# Minibinder design against a tryptophan repeat gene family protein

Target, a tryptophan repeat gene family protein (possibly one domain of it): MEMNKLIELGKWSEISIIENLSEEFMDKYQYQLDWGYICQAQNLSENFMRSHENKMVWNFISKYQNLTESFINDYQNKLNWDLISMYQNLSKINIEKFKHKLNWKLISQYQNMSESFKNKYENKINWKLFEKFNKNKK

Starting minibinder: MKKLDFPEEKLATGDLTEEELDELIEILKELGATTIEEMEEVFRENGVPGHEVIVPVVKYLQRR

Predicted structure:
């Protein structure tokens, strides 16, 4: 179905999930779009997220958007550190800077950790949880 | 009320394998839920916070 028809029919959930939306479109239709679906389904630039911070569902930003260290630092009090620990690519984060904010039980459970990472953070890693949730990984 | 027989923890997180997505999609289809609105209604009727499940389902359906 064409975009103009979806807009005419008011199919904002479909528009928010299915279509690849420009940031110009998302700004134009910001009061009709479903920002819960947008934050999950669309690729949001950091400049767009900064300019629309009151529309952001910060748990979904923490879980679904690829975040730089500078963005994480600037929004560290809005972001959900459990979700960062579970879902963000930790190779893009200065672990030493944020090691007291990170949830090491969730890292141990959810992250794919390299051998060098496991050696460096041996005393932070919950090995019982790691073994329990990584039995099927070779 | 439409009964959704699927692991509640998987529905709560939306962390589904492709096999789990296939199973969930068949259950939703059996319940008559093929549109986003229909899926939202099934999840609402079953007390499931379905917002995070609907996106992976829809994305998976688009690519398969």
């Amino acid at each position: 179905m064409e975009m103009n028809k979806l807009i005419e029919l008011g199919k904002w959930s479909e528009i928010s999930i299915i279509e690849n939306l420009s940031e110009e479109f998302m700004d134009k239709y910001q009061y009709q779009l479903d920002w819960g679906y947008i934050c999950q389904a669309q690729n949001l630039s950091e400049n767009f997220m900064r300019s629309h911070e009151n529309k952001m569902v910060w748990n979904f930003i923490s879980k679904y958007q690829n975040l730089t260290e500078s963005f994480i630092n600037d929004y560290q009090n809005k972001l959900n550190w459990d979700l960062i620990s579970m879902y963000q690519n930790l190779s893009k984060i200065n672990i030493e800077k944020f090691k007291h904010k990170l949830n090491w039980k969730l890292i141990s459970q959810y992250q794919n950790m390299s051998e060098s990472f496991k050696n460096k953070y041996e005393n932070k890693i919950n090995w019982k949880l790691f073994e329990k949730f990584n039995k099927n990984k070779k | 009320m439409k009964k959704l027989d699927f692991p509640e923890e998987k529905l709560a997180t939306g962390d589904l394998t492709e096999e789990e997505l296939d199973e969930l999609i068949e259950i939703l289809k059996e319940l008559g839920a093929t549109t986003i609105e229909e899926m939202e209604e099934v999840f609402r009727e079953n007390g499931v916070p379905g917002h995070e499940v609907i996106v992976p389902v829809v994305k998976y359906l688009q690519r398969r």

All structures were modelled, and computation rather than experiment decided whether each mutation strengthened binding, weakened it or left it alone.

## Helix 4 and the target surface around Ile17

The first variant was V55F+P56K. The binder's Val55, in helix 4, lay against the target's Ile17, Tyr37, Gln40 and Ala41, while Pro56 had no lasting contact. The pair was predicted to be helpful and became the template. Phe55 rested on Ile17, Gln40 and Ala41, and Lys56 sat near the target's similarly charged Lys63. The larger ring may have filled this mostly nonpolar patch better, although neither mutation was tested alone.

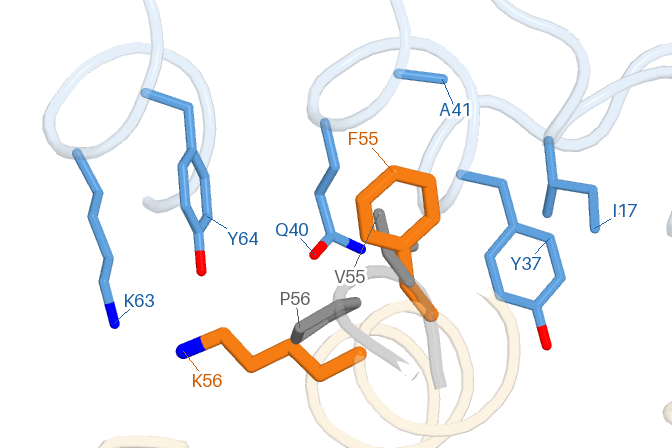
V55F+P56K beside the target's Ile17, Ala41 and Lys63, with old side chains gray, new ones orange and target residues blue. Dashes in these pictures mark polar contacts in a single prediction; the description keeps to bonds found in a majority of the models.

F55V+K59R removed that ring and replaced the binder's Lys59, which formed a salt bridge with the target's Glu19 and a hydrogen bond to the Ile17 backbone. The prediction was that this would be harmful. Arg59 bonded to the target backbone at Ile17 and Ala41 but lacked the salt bridge, and Val55 no longer reached Ala41. Either loss could have mattered.

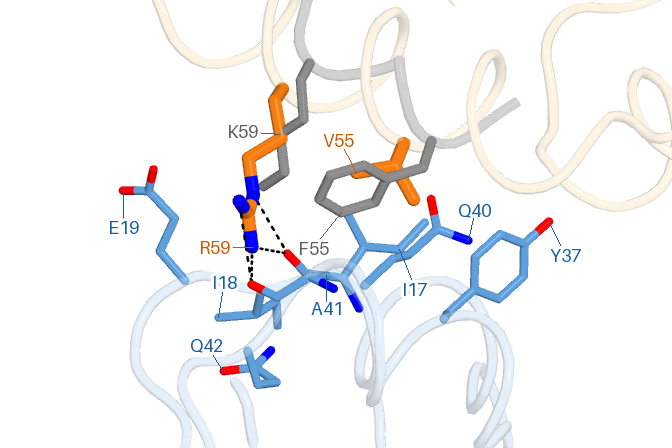
F55V+K59R near the target's Ile17, Glu19 and Ala41.

## Helices 1 and 4

In T13S+V53P, the binder's Thr13 had bonded through its backbone to the target's Lys63, and Val53 had no regular partner. Predicted to be helpful, this variant became the template. Ser13 kept the backbone bond and Pro53 made no steady contact, but the binder's Lys56 now leaned on and hydrogen-bonded to the target's Tyr64. The benefit may have been indirect, through a shift in helix 4.

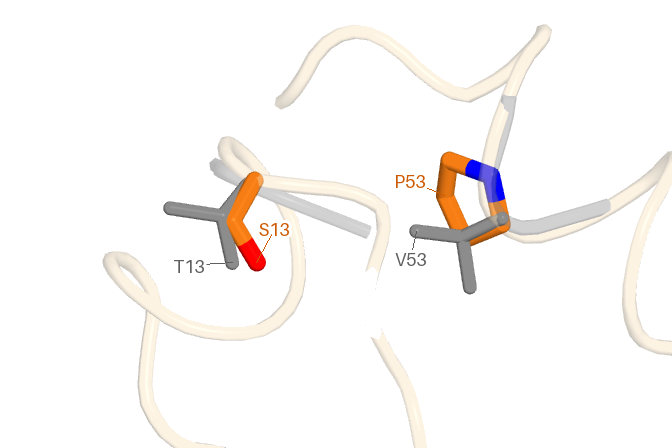
T13S+V53P, with no target residue near enough to be drawn.

## Helix 3 and the target's acidic residues

E37D+K59Q altered the binder's Glu37, which sat near the like charge of the target's Glu14, and Lys59, the partner of Glu19. It was predicted to be very harmful. Asp37 found a salt bridge with the target's Lys11, but Gln59 only grazed Glu19. Losing the lysine's charge and backbone bond probably outweighed the new pairing, though Asp37 may have carried its own cost.

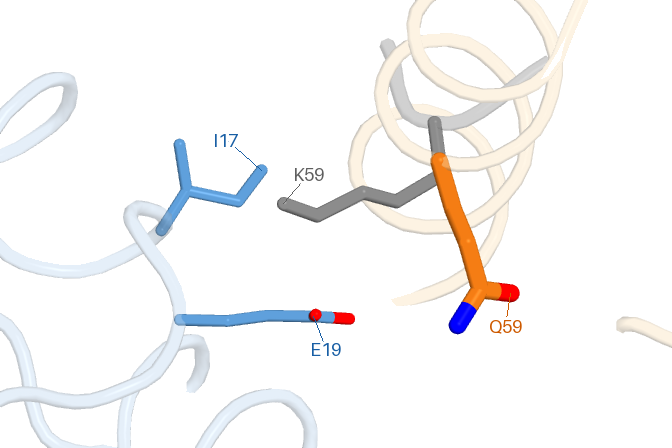
K59Q beside the target's Ile17 and Glu19.

I36A+E37D shortened the same glutamate along with the binder's Ile36, which lay across the target's Ser13, Glu14 and Ile17. This too came out as very harmful in the prediction. Ala36 scarcely reached Ile17, and Asp37 only brushed the target's Lys11 and Ser13. Lost nonpolar packing was a plausible cause, but E37D, shared with the previous variant, could not be ruled out.

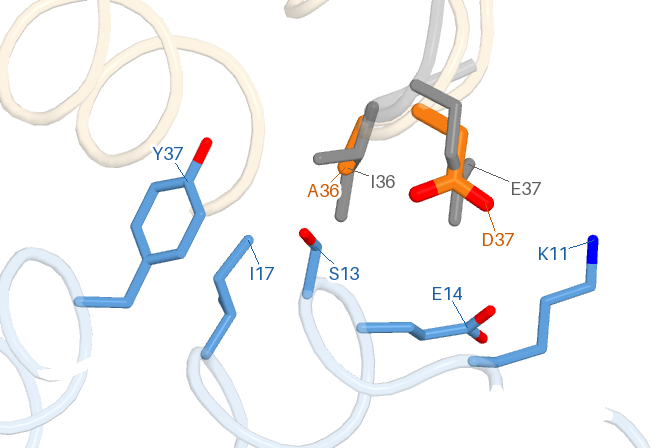
I36A+E37D facing the target's Lys11, Ser13, Glu14 and Ile17.

## The target surface from Asp34 to Tyr64

K29A+H51K changed the binder's Lys29, which had no stable target contact, and His51. The histidine nestled against the target's Asp34, Gly36, Tyr37 and Phe60, with a hydrogen bond to Asp34 and a backbone bond to Gln40. The pair was predicted to be harmless but offered no gain, so the template stayed. Ala29 remained out of contact, while Lys51 kept most of the packing and formed a salt bridge with Asp34, apparently an adequate substitute.

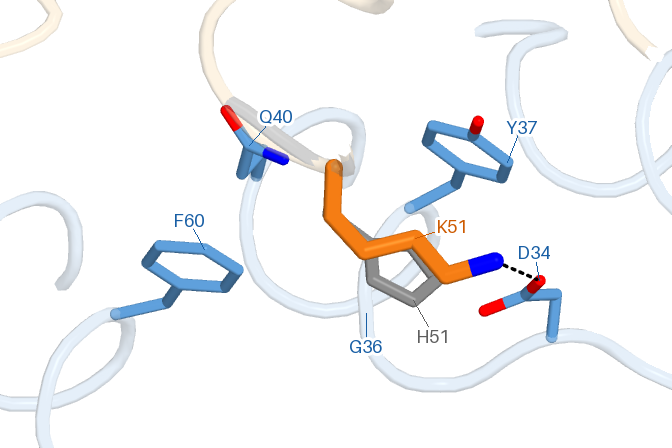
H51K among the target's Asp34, Tyr37 and Phe60.

H51K+F55V combined that lysine with removal of the ring lying on the target's Ile17, Gln40 and Ala41. A harmful effect was predicted. Lys51 still paired with Asp34, but Val55 missed Ala41, and the binder's Ile36 lost touch with Ile17. Since H51K had just been tolerated, the smaller residue at 55 was the likelier cause.

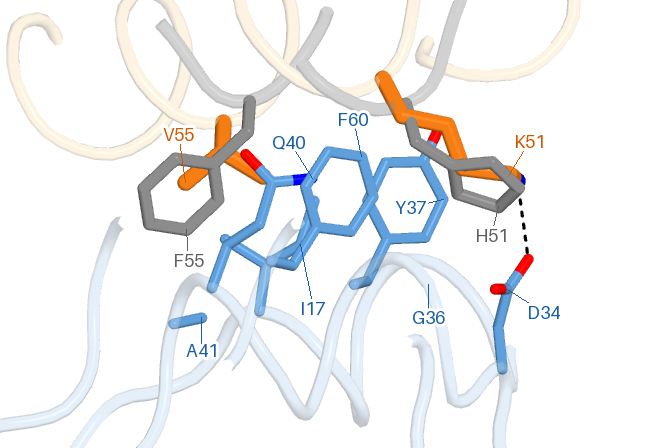
H51K+F55V against the target's Ile17, Asp34, Tyr37 and Ala41.

E52V+F55V removed the ring together with the binder's Glu52, which lay on the target's Phe60, formed a salt bridge with Lys63 and hydrogen-bonded to Tyr64. The combination was predicted to be severely harmful. Val52 kept only Phe60, and Val55 again missed Ala41. The drop exceeded those of the earlier F55V variants, suggesting that the polar bonds at 52 mattered.

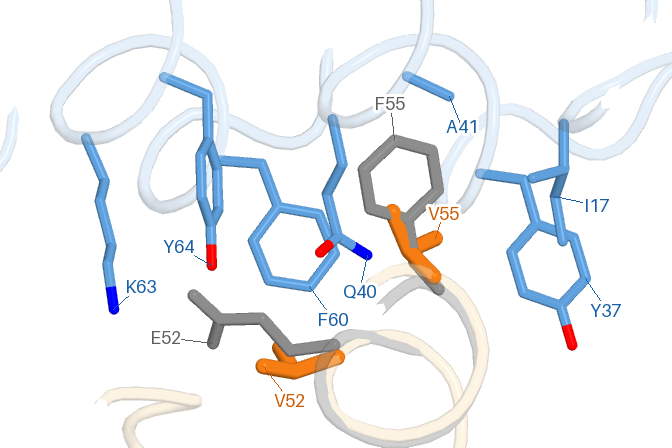
E52V+F55V near the target's Ile17, Phe60, Lys63 and Tyr64.

In E40F+F55V, the ring's removal accompanied a change to the binder's Glu40, a helix 3 residue that hydrogen-bonded to the target's Ser13 and Tyr37 despite lying near Asp34. The models rated this very harmful. Phe40 rested on Tyr37 without either bond, and the binder's Ile36 lost contact with the target's Ser13 and Ile17. Val55 did reach Ala41 here, so a loosened helix 3 may have added to the cost of the smaller side chain.

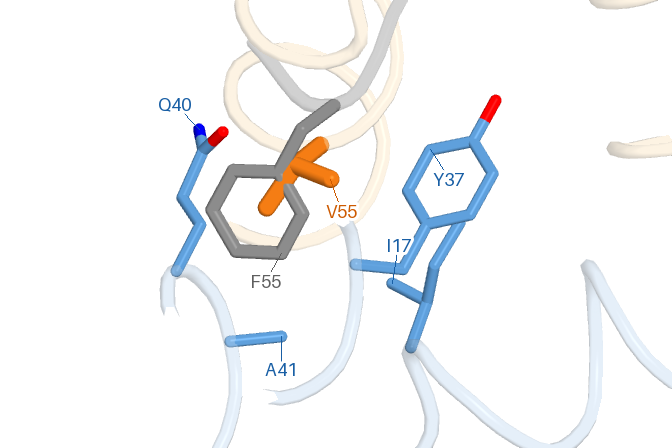
F55V beside the target's Ile17, Tyr37, Gln40 and Ala41.

H51Y+K56P replaced the binder's histidine next to the target's Asp34 and its lysine on Tyr64. It was predicted to be very harmful. The binder could not be placed reliably, so no contacts were available to explain the result.

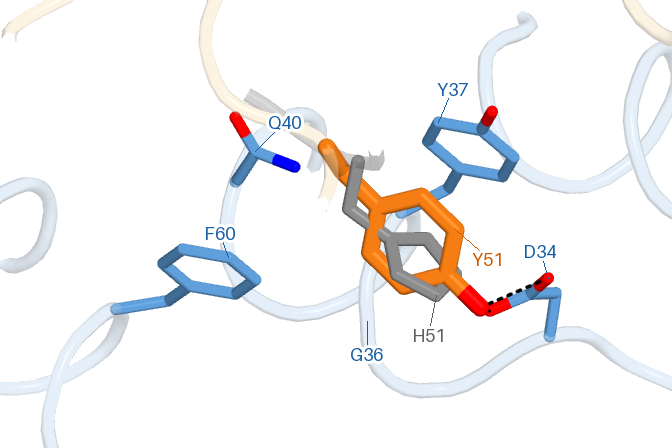
H51Y with the target's Asp34, Tyr37 and Phe60.

E37S+E52L removed the binder's glutamate near the target's Glu14 and the one bonded to Lys63 and Tyr64. The predicted effect was strongly harmful. Ser37 had no steady partner, and Leu52 touched only Phe60. The binder's Lys56 also left Tyr64, and its Asp15 lost a salt bridge to Lys63. As with valine, a nonpolar residue at 52 seemed unable to support this polar network.

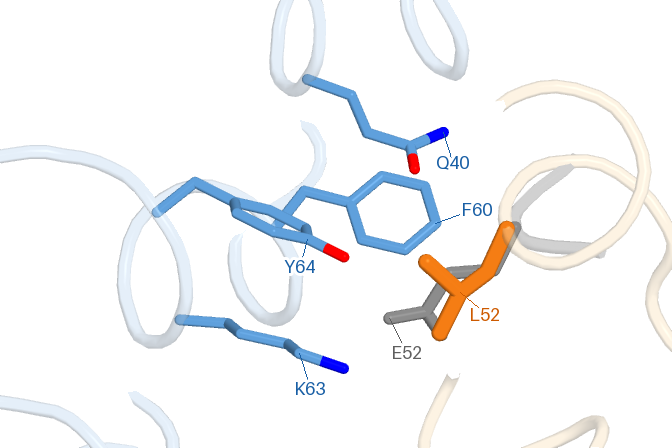
E52L beside the target's Phe60, Lys63 and Tyr64.

E52Q+F55Y neutralized that same partner of Lys63 and Tyr64 and added a hydroxyl to the ring on the target's Ile17. This was predicted to be harmless, and the template was kept. Gln52 hydrogen-bonded to both Lys63 and Tyr64, while Tyr55 preserved the ring's packing and bonded to the target's Glu19. The binder's Lys56 lost Tyr64. Charge at 52 appeared dispensable, unless the new tyrosine bond masked a loss.

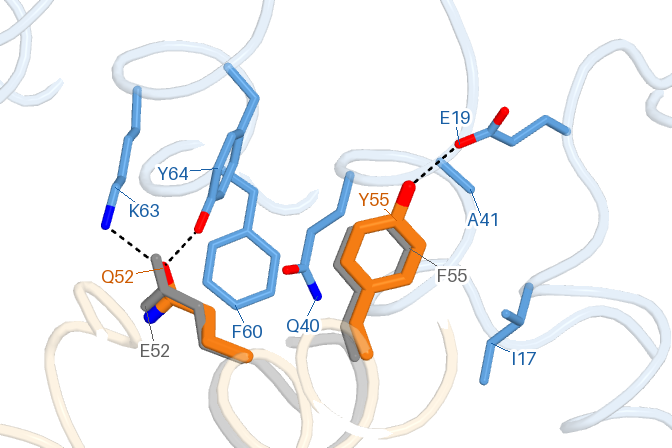
E52Q+F55Y with the target's Ile17, Glu19, Lys63 and Tyr64.

## Contacts along helices 1 and 4

H51Y+K59Y put tyrosines in place of the binder residues bonded to the target's Asp34 and Glu19. The prediction marked it as very harmful. Tyr51 reproduced the histidine's contacts, whereas Tyr59 held none steadily. That pointed to the loss of Lys59, though both variants containing H51Y had fared badly.

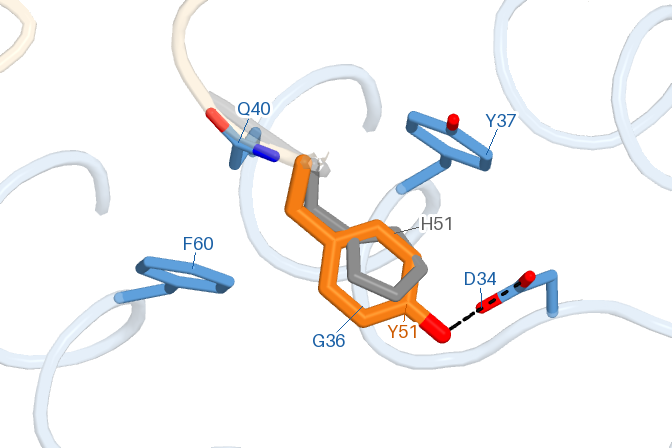
H51Y against the target's Asp34, Gly36, Tyr37 and Phe60.

S13E+E52D changed the binder's Ser13 and Glu52, both bonded to the target's Lys63. It was predicted to be highly harmful. Glu13 traded its backbone bond for a hydrogen bond to the target's Tyr110. Asp52 kept the Lys63 salt bridge and the Tyr64 bond and added a bond to Gln40, but no longer packed on Phe60, Lys63 or Tyr64. Aspartate may have been too short, or the change at 13 may have been responsible.

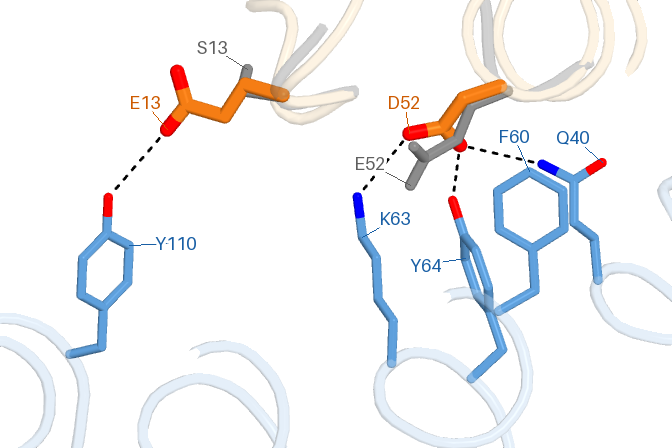
S13E+E52D near the target's Phe60, Lys63, Tyr64 and Tyr110.

## Loops and flanking contacts

L16F+P49D changed binder loop residues that had no persistent contact with the target. The pair was predicted to be helpful and became the template. Neither new residue engaged the target, and the binder's Ile36 lost contact with the target's Ser13, so the contacts did not account for the gain.

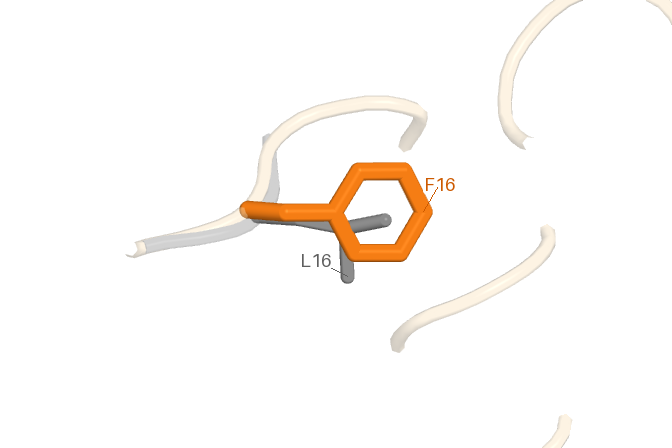
L16F, with no target residue within drawing range.

E40Y+K59F placed aromatic rings where the binder had bonded to the target's Ser13 and Tyr37 and to its Ile17 and Glu19. Harmful was the predicted verdict. Tyr40 hardly met Tyr37, and Phe59 lay against Glu19 without a salt bridge or backbone bond. Extra packing by the binder's Ile36 and Glu52 apparently could not replace the lost polar bonds.

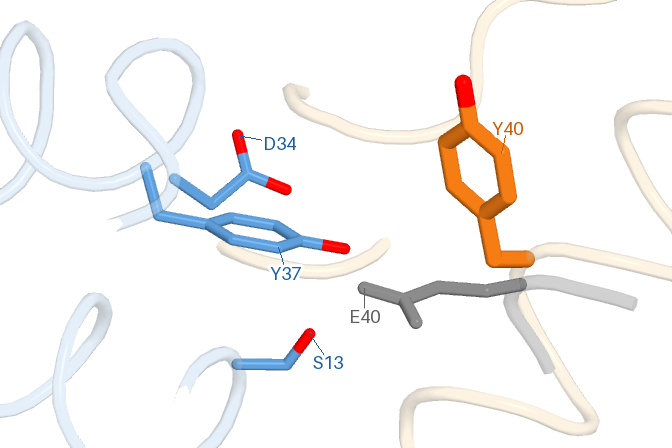
E40Y near the target's Ser13, Asp34 and Tyr37.

## The interface as a whole

The best design carried V55F+P56K, T13S+V53P and L16F+P49D. It had a confidently modelled interface and was predicted to bind far better than the starting minibinder.

Final sequence: MKKLDFPEEKLASGDFTEEELDELIEILKELGATTIEEMEEVFRENGVDGHEPIFKVVKYLQRR

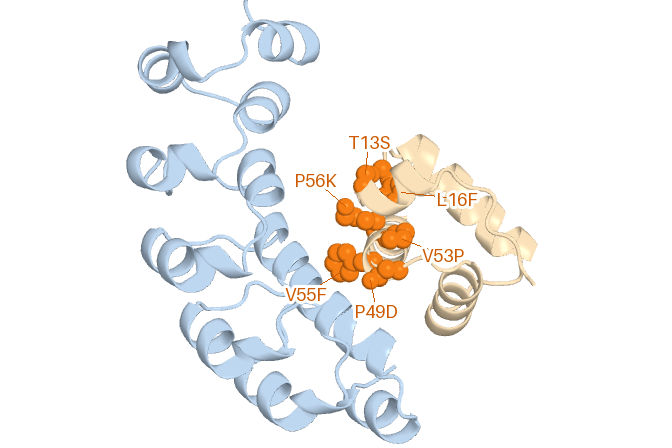
The final complex, with the target pale blue, the binder pale orange and side chains changed from the start as orange spheres.

The predictions favored a nonpolar center ringed by polar bonds, although paired mutations left individual contributions uncertain. The center was an aromatic ring at binder position 55, phenylalanine or tyrosine, over the target's Ile17, Gln40 and Ala41, supported by a bulky Ile36 on Ile17.

Around it, they favored histidine or lysine at 51 for the target's Asp34, glutamate or glutamine at 52 for Lys63 and Tyr64, glutamate at 40 for Ser13 and Tyr37, and lysine at 59 for Glu19 and the Ile17 backbone. The binder's Ser13, Asp15 and Lys56 added bonds around the target's Lys63 and Tyr64.

The predictions argued against smaller side chains at 36 or 55, nonpolar or shorter ones at 52, aromatic rings at 40 or 51, and the replacements tried for Lys59. Variants that changed Glu37 also fared poorly, so a nearby like charge was not in itself a reason to mutate.